# Reshaping a Minibinder for Arsenate Reductase

The target was a bacterial arsenate reductase, a glutaredoxin-dependent enzyme that converts arsenate to arsenite. The site combined an acidic loop with a neighboring, largely nonpolar surface.

Target sequence: MSEIRIYHNPRCSKSRQALSLLEERGVEPQIIRYLDDPPSAATIEELLDKLDIEPHDLLRSKEAAYKEAGLSPDSSRAAIVNAIASFPILLERPVVVRGERAVIGRPPERVLDLLGTQP

Starting binder, 63 residues: SAIAEEFARPIRMFLRTARGIARRLRGDGKSEAEVREKVRENFENFMGFMRHAARERARELLQ

Computed backbone of the complex, before any changes:
């Protein structure tokens, strides 16, 4: 049973490295290719809750889509969530989730933080 | 108008996104039914984005 999910972009080196680290540790995560299977707004809200980060930190703010979507450092949580759900290219990656915790695998080694003892 | 452009741009972004989803899924050998379902799901996300944007603009006009 896979209790770990990875929001994965196979064209992103950090995303590939994070997945490889998990596999080297014997983990077979559920792979979600979020560009093909865009997360809902509800899923993005869940990710923000589990990551425990500022919403803006979930954005790829250097993407052309960021400006095109009218996003800024002042954008509300709702604006950010709706933008990422609509334009998944905006999602910072990879996001790895285990239970009630998540990390952004940048650097990729952060995904190993999820492999400690969990209830 | 500035308002018209503010909303036209996200529509163009949605169309670009939807075409990308379809292209990638077809390249992965997914069925047309699967492609249609995923594009439909992204359209529903986009409707949420547009509702939020329109609500924010309406709030500004009422000030």

The target's loop carried Asp36 and Asp37, while the adjoining surface included Ser86, Phe87 and several alanines. Two binder helices lay across them. All structures and outcomes here were computational predictions, untested by experiment. Each mutant changed one binder residue in the working design, the best sequence up to that point, and was compared with it.

## 1. Histidine 52 to asparagine

His52, on the binder's second helix, rested against the target's Ala78 and Ala79. The asparagine mutant ranked better and became the working design. Asn52 touched only Ala78, while the binder's Glu56 gained a hydrogen bond to target Ser76, which may explain the benefit.

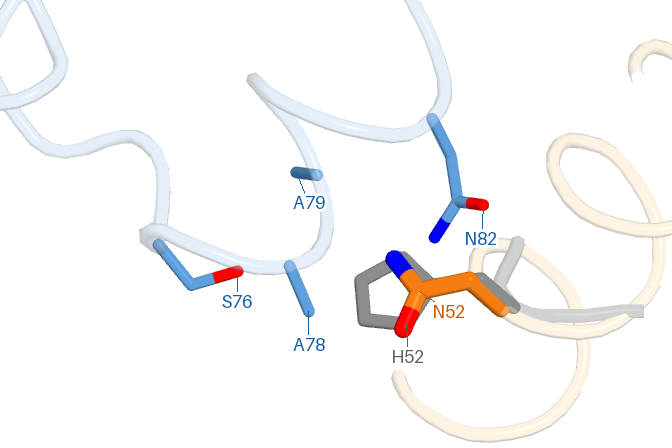
Histidine 52 (old side chain, gray) to asparagine (new, orange), with target Ser76, Ala78 and Ala79 in blue. Dashes in these pictures mark polar contacts in a single prediction; only those that persist from model to model count as bonds in the text.

## 2. Asparagine 45 to aspartate

Asn45, also on the second helix, hydrogen-bonded to the target backbone at Pro39 and Ala85. Aspartate was predicted to diminish binding sharply. Both bonds disappeared, probably because aspartate, despite its similar shape, cannot donate hydrogen bonds to backbone carbonyls.

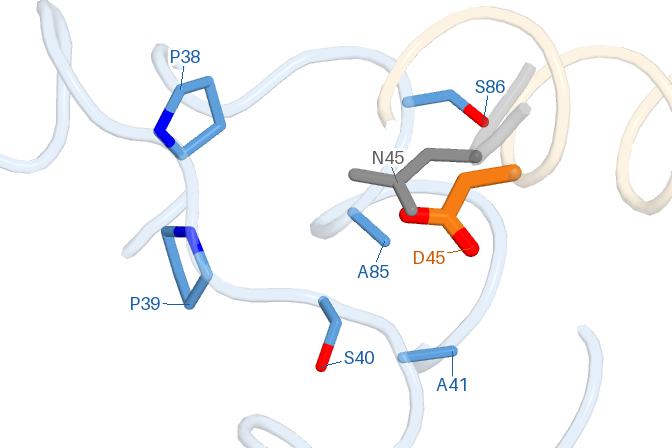
Asparagine 45 to aspartate, near target Pro39, Ala85 and Ser86.

## 3. Asparagine 52 to glutamate

The recently introduced Asn52 leaned on the target's Ala78. Glutamate underperformed in silico. It reached Ala79 as well, as histidine had, suggesting that a compact side chain suited this spot better than one with more reach.

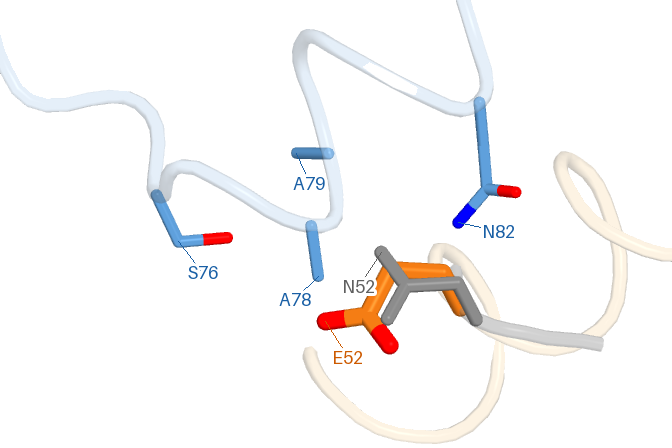
Asparagine 52 to glutamate, beside target Ala78 and Ala79.

## 4. Leucine 25 to phenylalanine

Leu25, on the first helix, lay against the target's Asp36. With phenylalanine, the design ranked far worse. The binder could no longer be placed reliably, perhaps because the rigid ring crowded the loop.

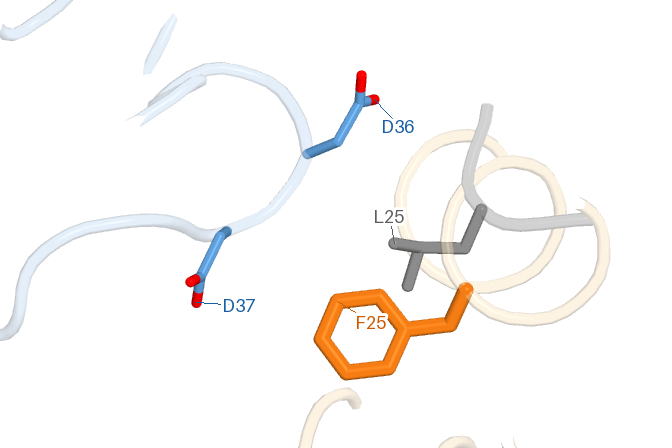
Leucine 25 to phenylalanine, with target Asp36 and Asp37.

## 5. Leucine 25 to tyrosine

Tyrosine replaced the same leucine beside target Asp36. This mutant was predicted to bind much more weakly, and its complex was uncertain. Adding a hydroxyl apparently did not make a large ring easier to accommodate.

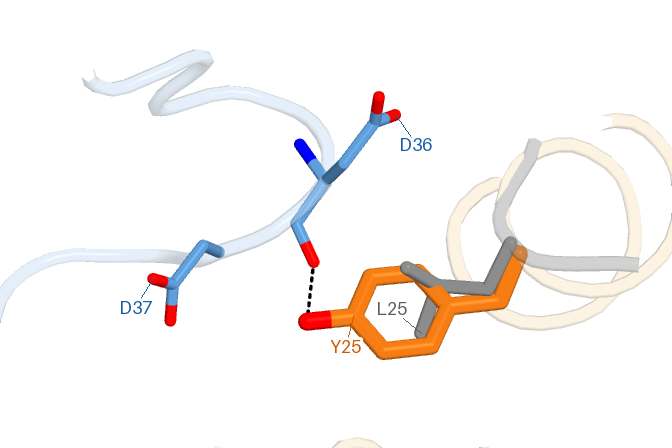
Leucine 25 to tyrosine, with target Asp36 and Asp37.

## 6. Leucine 25 to histidine

Histidine put a smaller, polar ring where Leu25 met target Asp36. It ranked worse. His25 hydrogen-bonded to the Asp36 backbone, but that seemingly failed to compensate for losing leucine's nonpolar fit.

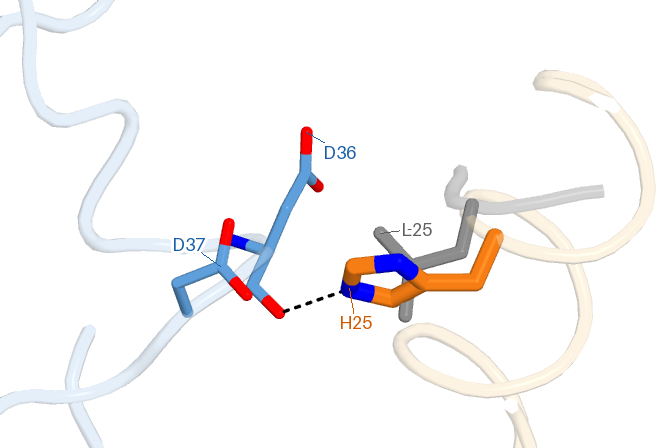
Leucine 25 to histidine, with target Asp36 and Asp37.

## 7. Threonine 17 to glutamate

Thr17, on the first helix, touched the target's Pro88 in the starting complex. Glutamate underperformed badly in silico, leaving no dependable binding arrangement. A longer, charged side chain may have been hard to bury near the proline.

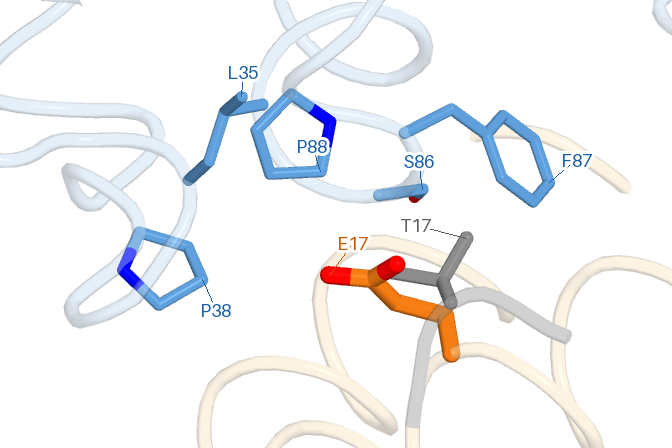
Threonine 17 to glutamate, near target Pro38, Phe87 and Pro88.

## 8. Leucine 25 to glutamate

Leu25, still against target Asp36, was exchanged for an acid. The mutant ranked far worse and gave no trustworthy complex. Charge repulsion plausibly contributed, although the losses with all three rings suggested that leucine's shape also mattered.

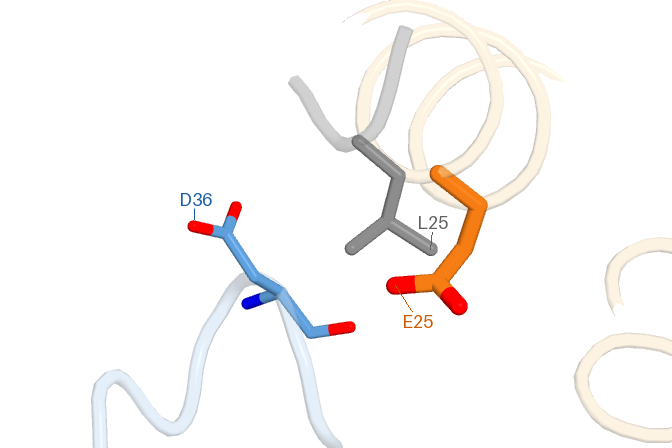
Leucine 25 to glutamate, beside target Asp36.

## 9. Lysine 38 to tyrosine

Lys38, on the second helix, lay along the target's Asp37 and formed a salt bridge with it. Tyrosine was predicted to diminish binding greatly. The binder's placement became uncertain, possibly because a bulky neutral ring had replaced a complementary charge.

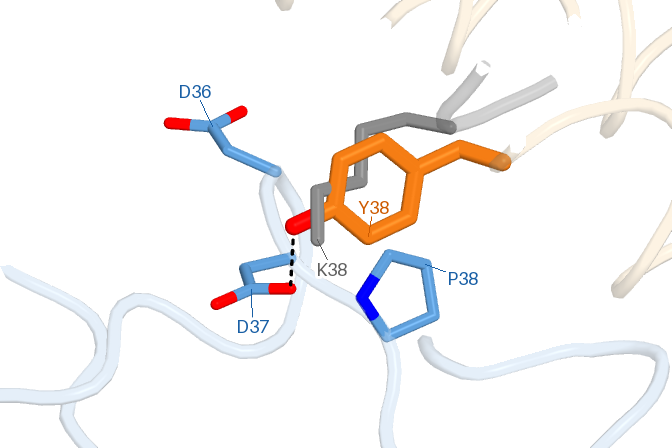
Lysine 38 to tyrosine, with target Asp36, Asp37 and Pro38.

## 10. Methionine 13 to aspartate

Met13, on the first helix, nestled among the target's Ala65, Glu68, Ala69 and Phe87. The aspartate mutant ranked far worse, with no convincing docked structure. A short acid would probably fill this mostly nonpolar patch poorly and repel Glu68.

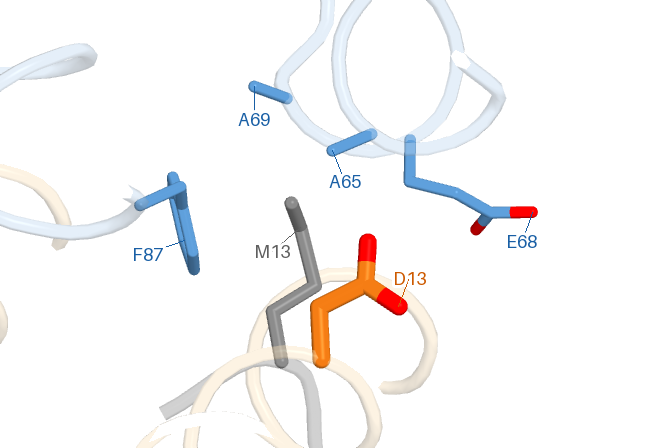
Methionine 13 to aspartate, among target Ala65, Glu68, Ala69 and Phe87.

## 11. Glutamate 41 to lysine

Glu41, on the second helix, held its negative charge near the target's Asp37. Lysine was predicted to boost binding and joined Asn52 in the working design. Lys41 formed a salt bridge with Asp37, and the binder's Phe49 gained contact with target Ser86. Turning repulsion into attraction was the likely cause.

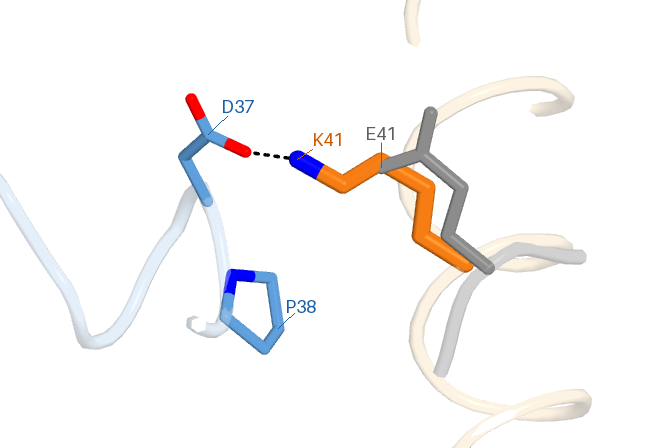
Glutamate 41 to lysine, beside target Asp37 and Pro38.

## 12. Arginine 16 to histidine

Arg16, on the first helix, made a salt bridge with the target's Glu68. Histidine ranked about the same and was not adopted. It had no consistent target contact, suggesting that the bridge contributed little.

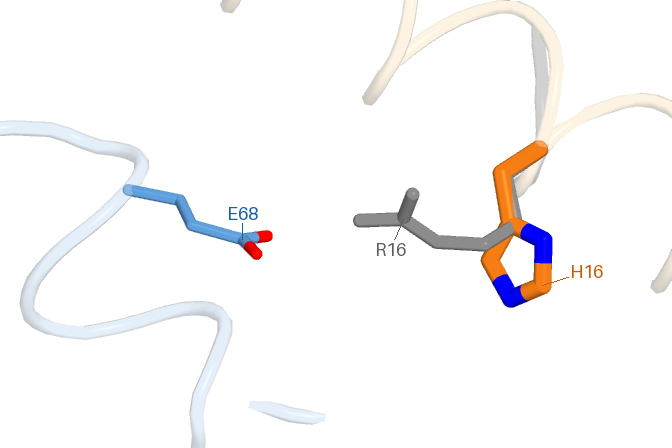
Arginine 16 to histidine, near target Glu68.

## 13. Phenylalanine 46 to asparagine

Phe46, on the second helix, pressed against target Phe87 while its backbone hydrogen-bonded to Ser86. The asparagine mutant was predicted to bind far more weakly. Asn46 kept the backbone bond and added a side-chain bond to Ser86, but lost Phe87, which the binder's Phe14 now touched. Neither addition appeared to replace the original aromatic packing.

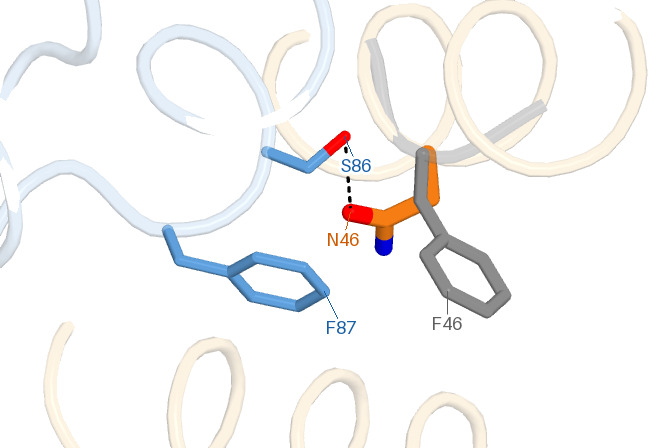
Phenylalanine 46 to asparagine, with target Ser86 and Phe87.

## 14. Phenylalanine 49 to aspartate

One helical turn along, Phe49 covered the target's Asn82, Ala83, Ser86 and Phe87. Aspartate underperformed severely in silico. It touched Asn82 and hydrogen-bonded to Ser86, but the binder's Asn45 and Phe46 lost their backbone bonds to that serine, and Asn52 left target Ala78. The ring probably helped seat this whole stretch of helix.

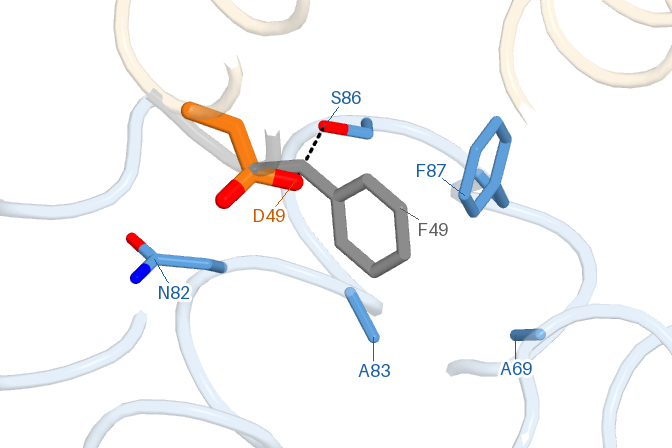
Phenylalanine 49 to aspartate, near target Asn82, Ala83, Ser86 and Phe87.

## 15. Aspartate 28 to glutamine

Asp28, on the first helix, sat near the similarly charged target Asp36. Glutamine left the ranking essentially unchanged, so aspartate stayed. Gln28 replaced the repulsion with a hydrogen bond to Asp36, and the contacts did not explain why this brought no gain.

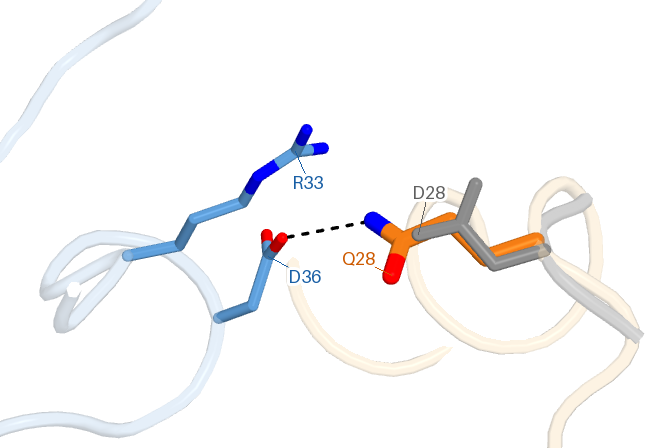
Aspartate 28 to glutamine, with target Arg33 and Asp36.

## 16. Proline 10 to tyrosine

Pro10, on the first helix, only grazed the target's Phe87. The tyrosine mutant outperformed the working design in silico and replaced it. Tyr10 settled against target Ala69 and hydrogen-bonded to its backbone. The added reach probably helped, and removing proline may also have steadied the helix.

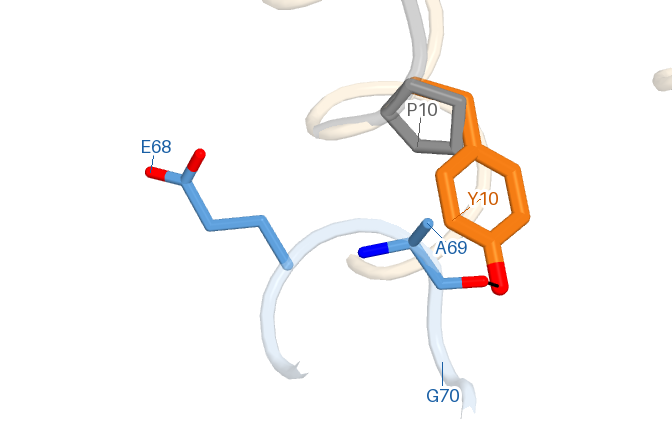
Proline 10 to tyrosine, near target Glu68, Ala69 and Gly70.

## 17. Arginine 16 to histidine, alongside Tyr10

With Tyr10 in the binder, Arg16 still paired with target Glu68. Histidine again made no appreciable difference to the ranking, and arginine was retained. His16 found no lasting partner, further evidence that this salt bridge was dispensable.

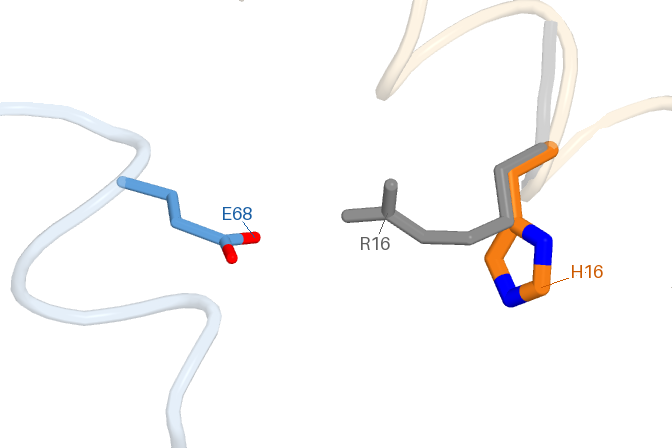
Arginine 16 to histidine, beside target Glu68.

## What the predictions favor

The best design combined proline 10 to tyrosine, glutamate 41 to lysine and histidine 52 to asparagine. It ranked far better than the starting binder and had a confidently predicted interface.

Final sequence: SAIAEEFARYIRMFLRTARGIARRLRGDGKSEAEVREKVRKNFENFMGFMRNAARERARELLQ

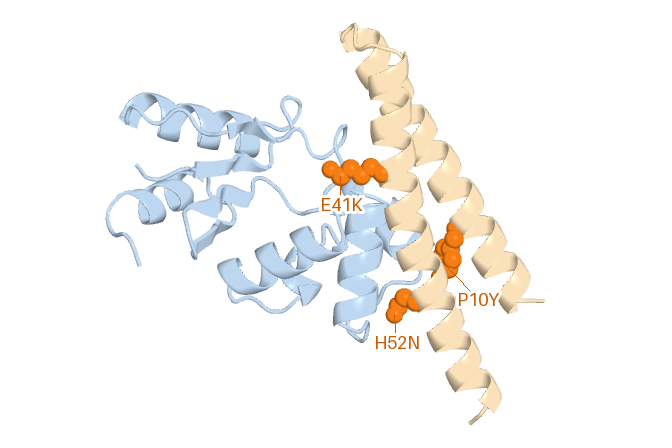
The final complex, with the target pale blue, the binder pale orange and the substituted side chains as orange spheres.

Around the target's Phe87, the predictions favor substantial nonpolar side chains: binder Met13, Phe46 and Phe49, with Tyr10 extending the contact at target Ala69. They also favor neutral amides at binder positions 45 and 52, the first donating hydrogen bonds to the target backbone and the second fitting compactly beside target Ala78.

Along the acidic loop, the preferred binder residues are lysines at 38 and 41 and leucine at 25, while positions 16 and 28 appear more forgiving. The predictions argue against acids at binder positions 13, 17, 25, 41, 45, 49 and 52, against aromatic rings at 25 and 38, and against trading nonpolar packing for an extra hydrogen bond.